Refining a nanobody against a DjlA-like domain

The target was a co-chaperone DjlA N-terminal domain-containing protein from Myxococcia, possibly just one domain of it. The site was a mostly helical surface, with a hydrophobic patch bordered by charged, largely acidic side chains.

Target sequence: MSFLNKLGKMFAADTELTPRVALGLACLSMIAADGIIEEEEIGVLASVHVLDGDTLNQAIRRFRQFGGVAGDCVAPVAEALNIEQQQTCLAILFDIAMADGRLAGDEKRLLEQYIDHFSVETAALETIGEVIALKNRPVFPR

Starting nanobody (VHH): DVQLQESGGGLVQAGGSLRLSCAASGSLSDLIVNGWWRQAPGKEREFVARILNSGSTKLADSVKGRFTISIDSAENTLALQMNRLKPEDTAVYYCFAFLLPMYWGQGTQVTVSS

Structure prediction before any mutation:
Amino acid sequence: MSFLNKLGKMFAADTELTPRVALGLACLSMIAADGIIEEEEIGVLASVHVLDGDTLNQAIRRFRQFGGVAGDCVAPVAEALNIEQQQTCLAILFDIAMADGRLAGDEKRLLEQYIDHFSVETAALETIGEVIALKNRPVFPR
Amino acid sequence: DVQLQESGGGLVQAGGSLRLSCAASGSLSDLIVNGWWRQAPGKEREFVARILNSGSTKLADSVKGRFTISIDSAENTLALQMNRLKPEDTAVYYCFAFLLPMYWGQGTQVTVSS
């Protein structure tokens, strides 16, 4: 890496994340938590309306700037989102993580980091759990 | 489906201590958040404390410096050490565990007399 490229990268890292790009970054961190991208997780991401193509492209760029390290995304995302945005973000992250009906160890640890850094109250976790459980009820026979 | 059962409640004089325990039918380390809520008569539920598997804790401002939350992985129990108890701490204490959905115990009464 040339000195000029390193200097430009350093200045680019000082640019604030917008809330939409921060949400995209959080979603990418969850999908890539164990280095394995699962089809069900991509399916949930495709339903997140605020993540248009431009926003996702910016989030991918930022994820690469963090070296593709999921845990390094947590603090910047928490700083970029207000409490209401953190609640919505966390609900989406849990929905991604639960897409195949299981919560993997790396995904669990990443969710713990988001919970630790966010200001989301435990009552909101209860609501998130109830809504996701309701959405995923196996009441539609084949 | 996780079953939770509290124990260790009772009557204690102001300034005293109690240690609550919560036993789980499944491994507490498989859950994301474990903690305690309380509810006094005629009041809404109040968050008390929670602990993550990393050991990271958060306590309500009203109990900081007096209460300590911990997990004993060998015994698979969640504990709440309550020191310097005040009459305002009188409530039913519930343990909870979260992994989608949230699981609750049946509660244990703590009464602090002046």
């Amino acid at each position: 890496m040339s000195f000029l490229n390193k200097l430009g990268k350093m200045f680019a890292a000082d640019t604030e994340l917008t809330p939409r790009v921060a949400l995209g970054l959080a979603c990418l961190s969850m999908i890539a938590a164990d280095g394995i991208i699962e089809e069900e997780e991509i399916g949930v991401l495709a339903s997140v309306h605020v993540l248009d193509g431009d926003t996702l492209n910016q989030a991918i760029r930022r994820f690469r700037q963090f070296g593709g390290v999921a845990g390094d995304c947590v603090a910047p995302v928490a700083e970029a989102l207000n409490i209401e945005q953190q609640q919505t973000c966390l609900a989406i992250l849990f929905d991604i993580a639960m897409a195949d009906g299981r919560l993997a160890g790396d995904e669990k640890r990443l969710l713990e980091q988001y919970i630790d850094h966010f200001s989301v109250e435990t009552a909101a976790l209860e609501t998130i759990g109830e809504v996701i459980a309701l959405k995923n009820r196996p009441v539609f026979p084949r | 489906d996780v079953q939770l059962q509290e124990s260790g409640g009772g009557l204690v004089q102001a300034g005293g201590s109690l240690r609550l325990s919560c036993a789980a039918s499944g491994s507490l380390s498989d859950l994301i958040v474990n903690g305690w809520w309380r509810q006094a008569p005629g009041k809404e539920r109040e968050f008390v404390a929670r602990i993550l598997n990393s050991g990271s804790t958060k306590l309500a401002d009203s109990v900081k410096g007096r209460f300590t939350i911990s997990i004993d992985s060998a015994e698979n129990t969640l504990a709440l050490q309550m020191n310097r108890l005040k009459p305002e701490d009188t409530a039913v204490y519930y343990c909870f565990a979260f992994l989608l959905p949230m699981y609750w115990g049946q509660g244990t009464q703590v009464t602090v007399s002046s």

All structures and binding effects described here were inferred by computation, not measured. Residues are numbered sequentially along each chain rather than by an antibody scheme.

In the starting model, the binder's third recognition loop, CDR3, covered target F94, M98, L125, G129 and I132. CDR1 lay against target F94, K108 and I115, while CDR2 faced E112 and D116. The framework also took part, meeting target T122, A123 and E126. Each trial altered the best design so far, called the template, and was compared with it.

Trial 1. K58M, in CDR2, was predicted to be neutral. The lysine had only grazed target F118, and the uncharged methionine found no consistent partner. Binder R50 lost its salt bridge to target D116, and binder M102 came off target T122, with no evident net cost. The starting design remained the template.

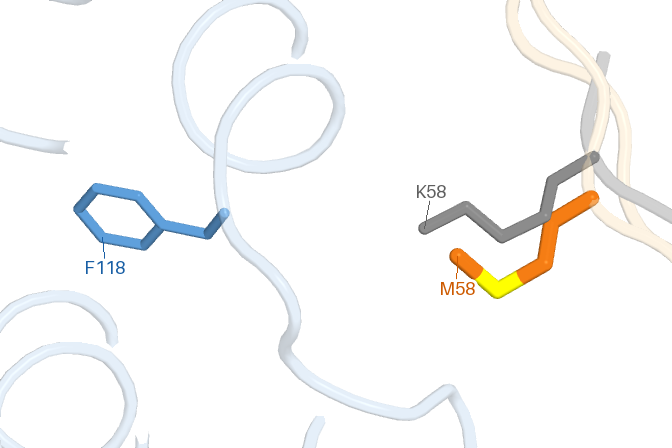
K58M near target F118, with the old side chain in gray, the new one in orange and the target residue in blue. Only one of the repeated predictions is pictured each time, with dashes for its possible hydrogen bonds; some don't hold up in repeat predictions, and the text doesn't count them.

Trial 2. With S56E, also in CDR2, the modelled interface deteriorated sharply. The serine had hydrogen-bonded to target D116, whereas the variant could not be placed reliably. A likely reason is that glutamate replaced a small hydrogen-bond donor with a longer, negative side chain facing another acid. Serine was kept.

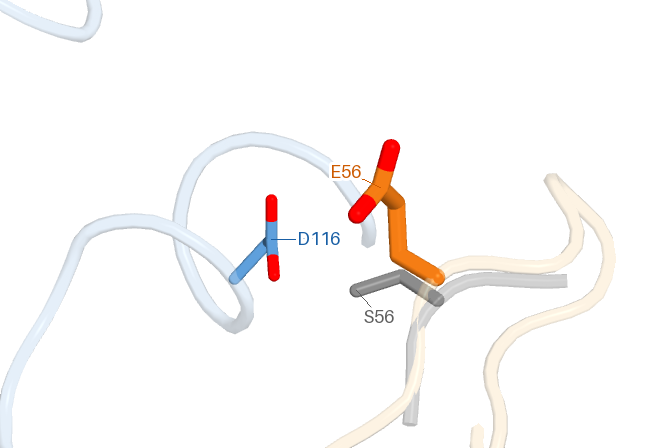
S56E beside target D116.

Trial 3. R50N+F96D was far inferior by the score and was discarded. In the template, R50 of CDR2 formed a salt bridge with target D116, and F96 of CDR3 rested on target T122. The variant had no dependable binding geometry. Removing a positive charge and trading an aromatic ring for an acid could both hurt on this acidic surface, but their effects could not be separated.

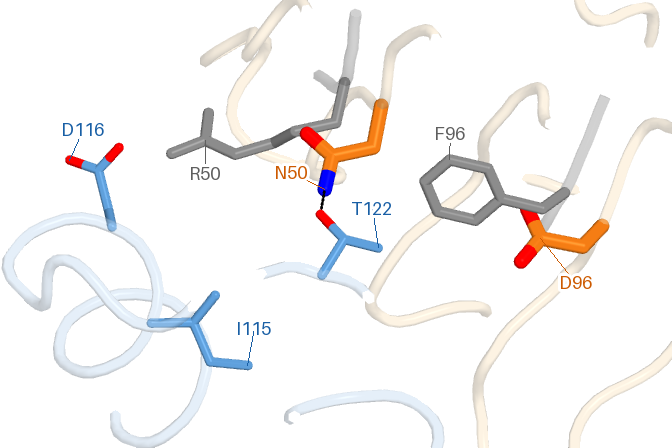
R50N+F96D with target I115, D116 and T122.

Trial 4. L52F, in CDR2, was predicted to weaken binding greatly. Leucine had lain against target E112 and D116, a helical turn apart. Phenylalanine preserved the hydrophobic character, yet gave no trustworthy model of the complex, suggesting that a larger, rigid ring fitted poorly. The template kept leucine.

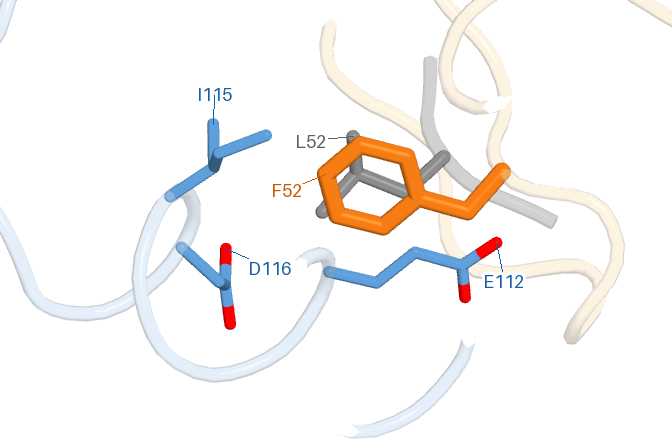
L52F with target E112, I115 and D116.

Trial 5. K58N+L99S, spanning CDR2 and CDR3, was predicted to be beneficial and became the template. Both positions were peripheral: asparagine gave up the lysine's faint contact with target F118, and serine brushed only target L103 where leucine had also reached K108. Elsewhere, binder R50 exchanged its salt bridge to target D116 for hydrogen bonds to T122 and the backbone of V120, while binder M102 left T122. The neutral K58M had shown the same losses without the new bonds, so those bonds may explain the gain. Neither substitution could be credited alone.

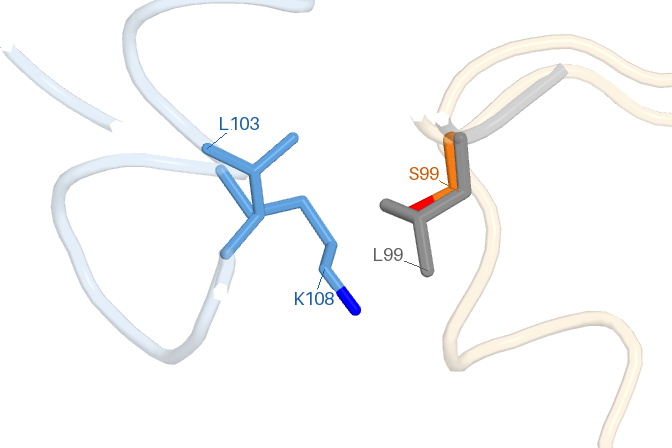
L99S near target L103 and K108.

Trial 6. The modelled interface improved with L100I, in CDR3. Isoleucine retained the leucine's packing against target F94, M98, G129 and I132 and also reached A133, while binder L52 firmed up against target E112. Since the two side chains are the same size, the different branching probably suited this hydrophobic patch better. The substitution was carried forward.

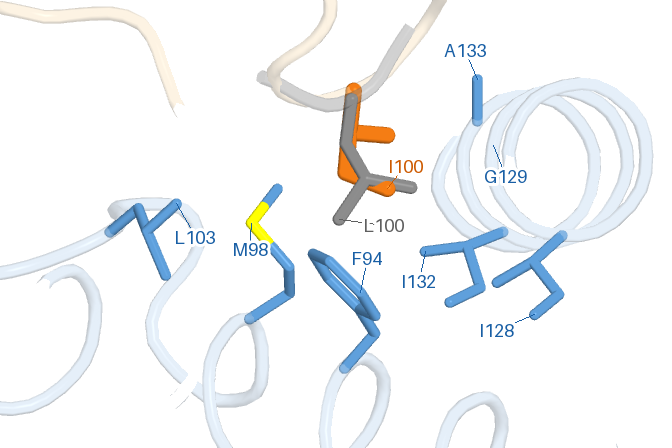
L100I among target F94, M98, L103, I128, G129, I132 and A133.

Trial 7. L52R was predicted to be strongly deleterious and was dropped. The leucine's neighbours, target E112 and D116, were both acidic, so a positive charge might have seemed a natural match. No convincing complex emerged, however. As with phenylalanine, the side chain may have been too large, with fit mattering more than charge.

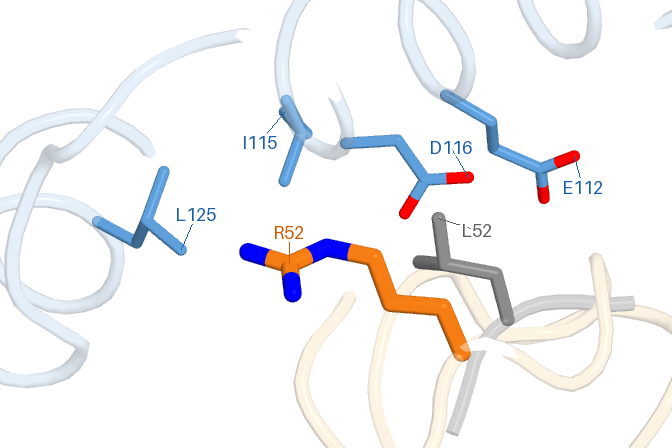
L52R with target E112, I115, D116 and L125.

Trial 8. By the score, S54E+F98N was far inferior, and the template stood. S54 in CDR2 had only skimmed target E112, but F98 in CDR3 had sat against target F94, L125 and G129. The variant's placement was too uncertain to assign contacts. Loss of the ring, repulsion between the new glutamate and target E112, or both could have been responsible.

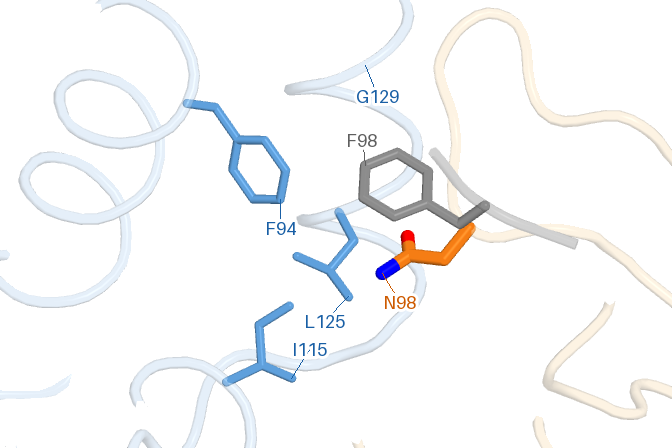
F98N, with the variant overlaid on the earlier design's pose, near target F94, I115, L125 and G129.

Trial 9. F98D alone was predicted to weaken binding severely, so it was not adopted. With aspartate in place of the ring that had covered target F94, L125 and G129, the nanobody had no well-defined position. A short, charged side chain would probably leave that patch unfilled and be costly to remove from water.

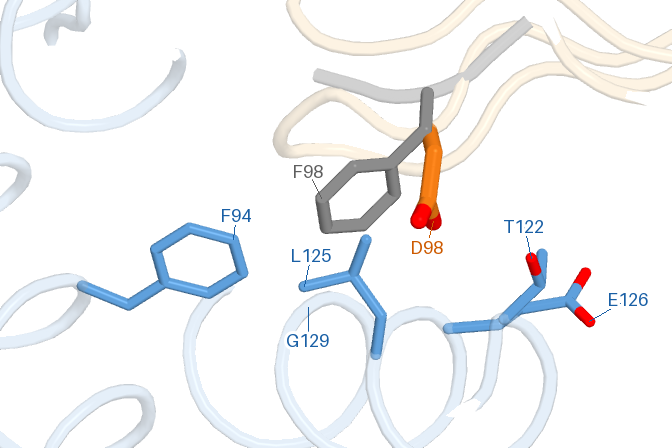
F98D with target F94, T122, L125, E126 and G129.

Trial 10. L52H made the modelled interface deteriorate markedly. Histidine stayed against target D116, hydrogen-bonded to it and packed against I115, but lacked the leucine's contact with E112. These contacts did not readily explain so large a decline, although the result agreed with a preference for a compact aliphatic side chain. Leucine stayed.

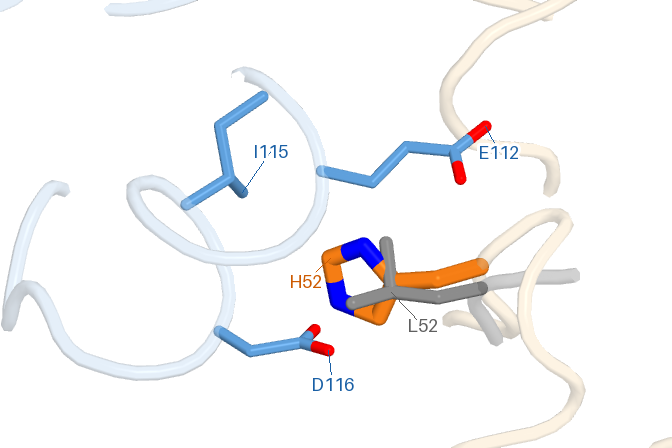
L52H with target E112, I115 and D116.

Trial 11. L31M+V33I, both in CDR1, was predicted to be highly deleterious and was set aside. Methionine touched target K108 and E112 as lightly as leucine had, and isoleucine met target I115 as valine had. Binder L52 lost its packing against target E112, but the contacts otherwise offered little explanation. Crowding from the extra carbon at position 33 was a possibility, untested on its own.

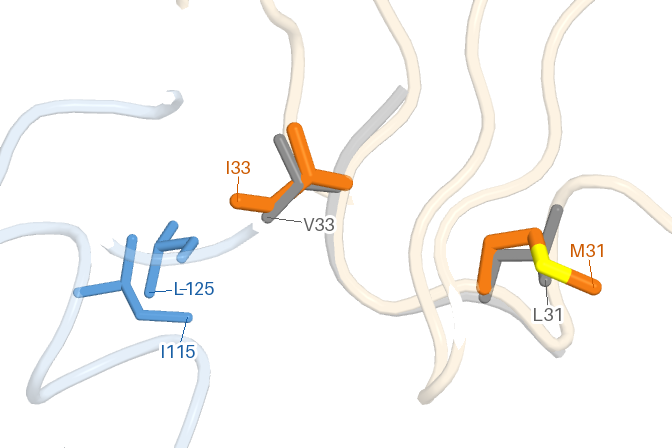
L31M+V33I with target I115 and L125.

Trial 12. S29T, in CDR1, left the design about level by the score. The hydrogen bond from this position to target K108 involved the backbone and survived the added methyl group. Binder L52 again came off target E112, which suggests that this loss alone did not account for the declines in trials 10 and 11. The template was unchanged.

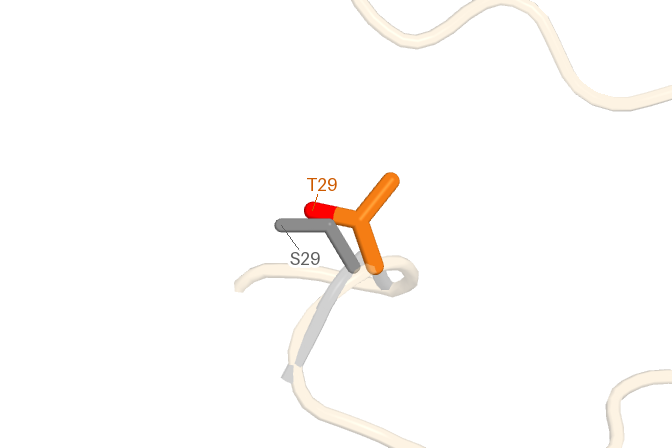
S29T, with no target residue near enough to be drawn.

Trial 13. For L52W+N53H, in CDR2, the prediction was much weaker binding, and neither substitution was kept. L52 had packed against target E112 and D116, and N53 had both touched and hydrogen-bonded to E112. The variant yielded no reliable arrangement. Trouble with a bulky tryptophan would match the earlier results at position 52, though replacing the asparagine may also have contributed.

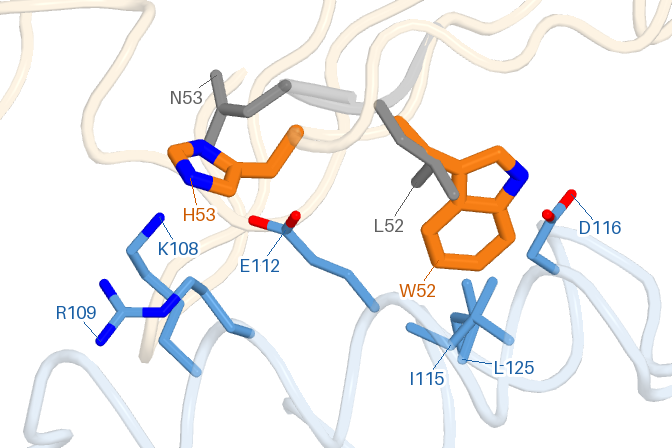
L52W+N53H, overlaid on the earlier design's pose, with target K108, R109, E112, I115, D116 and L125.

Trial 14. F98T was far inferior by the score and was rejected. The phenylalanine's contacts with target F94, L125 and G129 again gave way to an unresolved complex. Because threonine is uncharged, charge could not be the whole problem at this position. The likelier common cause was loss of a large hydrophobic side chain.

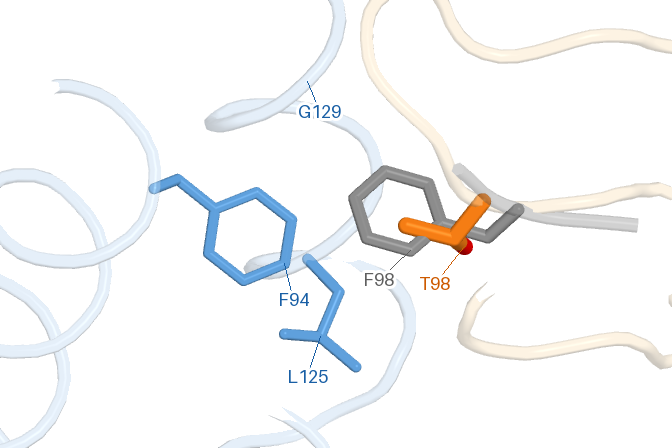
F98T with target F94, L125 and G129.

Trial 15. L31P, in CDR1, was predicted to strengthen binding and entered the template. Like leucine, proline made only glancing contact with target K108 and E112, so the changes lay elsewhere. Binder L52 shifted its packing from target E112 to I115, and binder P101 settled against target A133. Meanwhile, binder I32 and V33 lost their packing against target K108 and I115, respectively. Proline restricts the backbone, so it may have acted by shaping the loop and adjusting how the nanobody sat.

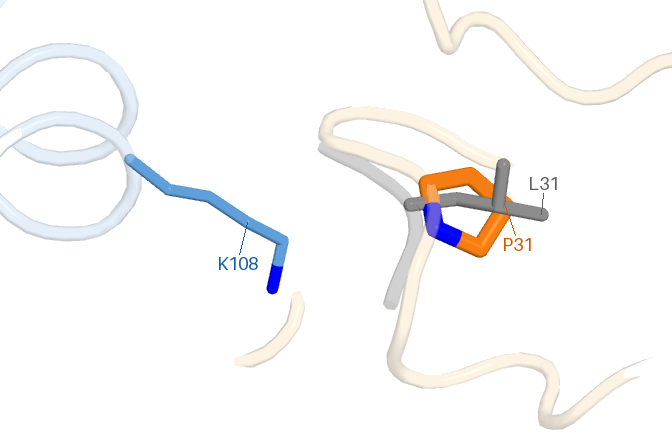
L31P near target K108.

The best design overall was L31P+K58N+L99S+L100I. It was far superior to the start by the score, and its interface was predicted with confidence.

Final sequence: DVQLQESGGGLVQAGGSLRLSCAASGSLSDPIVNGWWRQAPGKEREFVARILNSGSTNLADSVKGRFTISIDSAENTLALQMNRLKPEDTAVYYCFAFSIPMYWGQGTQVTVSS

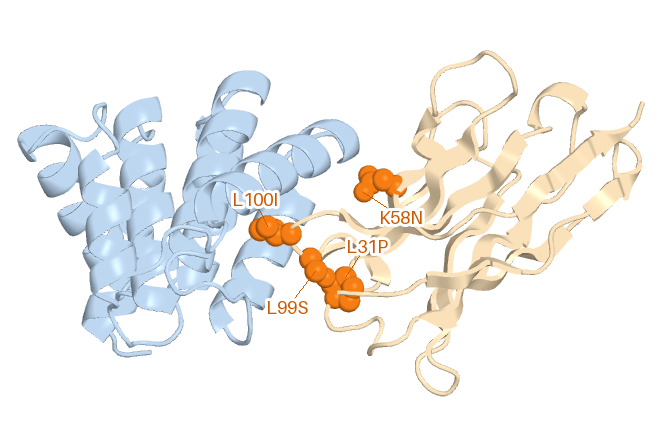
The final complex, with the target in pale blue, the binder in pale orange and the side chains that differ from the start as orange spheres.

For this target, the predictions favored a hydrophobic CDR3: an aromatic F98 over target F94, L125 and G129, a branched I100 against F94, M98, G129 and I132, and P101 on A133. Binder I32 added aliphatic cover at target F94 and L103. In CDR2, they favored leucine at position 52, against target I115 and D116, flanked by small polar residues, with binder N53 bonding to target E112 and binder S56 to D116. Binder R50 hydrogen-bonded to target V120 and T122, the binder's aromatic W37, F47 and F96 gathered around T122, and binder R45 paired with target E126, although none of these was varied alone.

The predictions argued against small polar or acidic residues at binder position 98, rings or arginine at 52, and glutamate at 56, as well as the pairs R50N+F96D and L31M+V33I. They favored keeping the main contacts intact while making a subtle change of shape at position 100 and substitutions at the edge of the interface, namely proline at 31 and the combination of N58 and S99.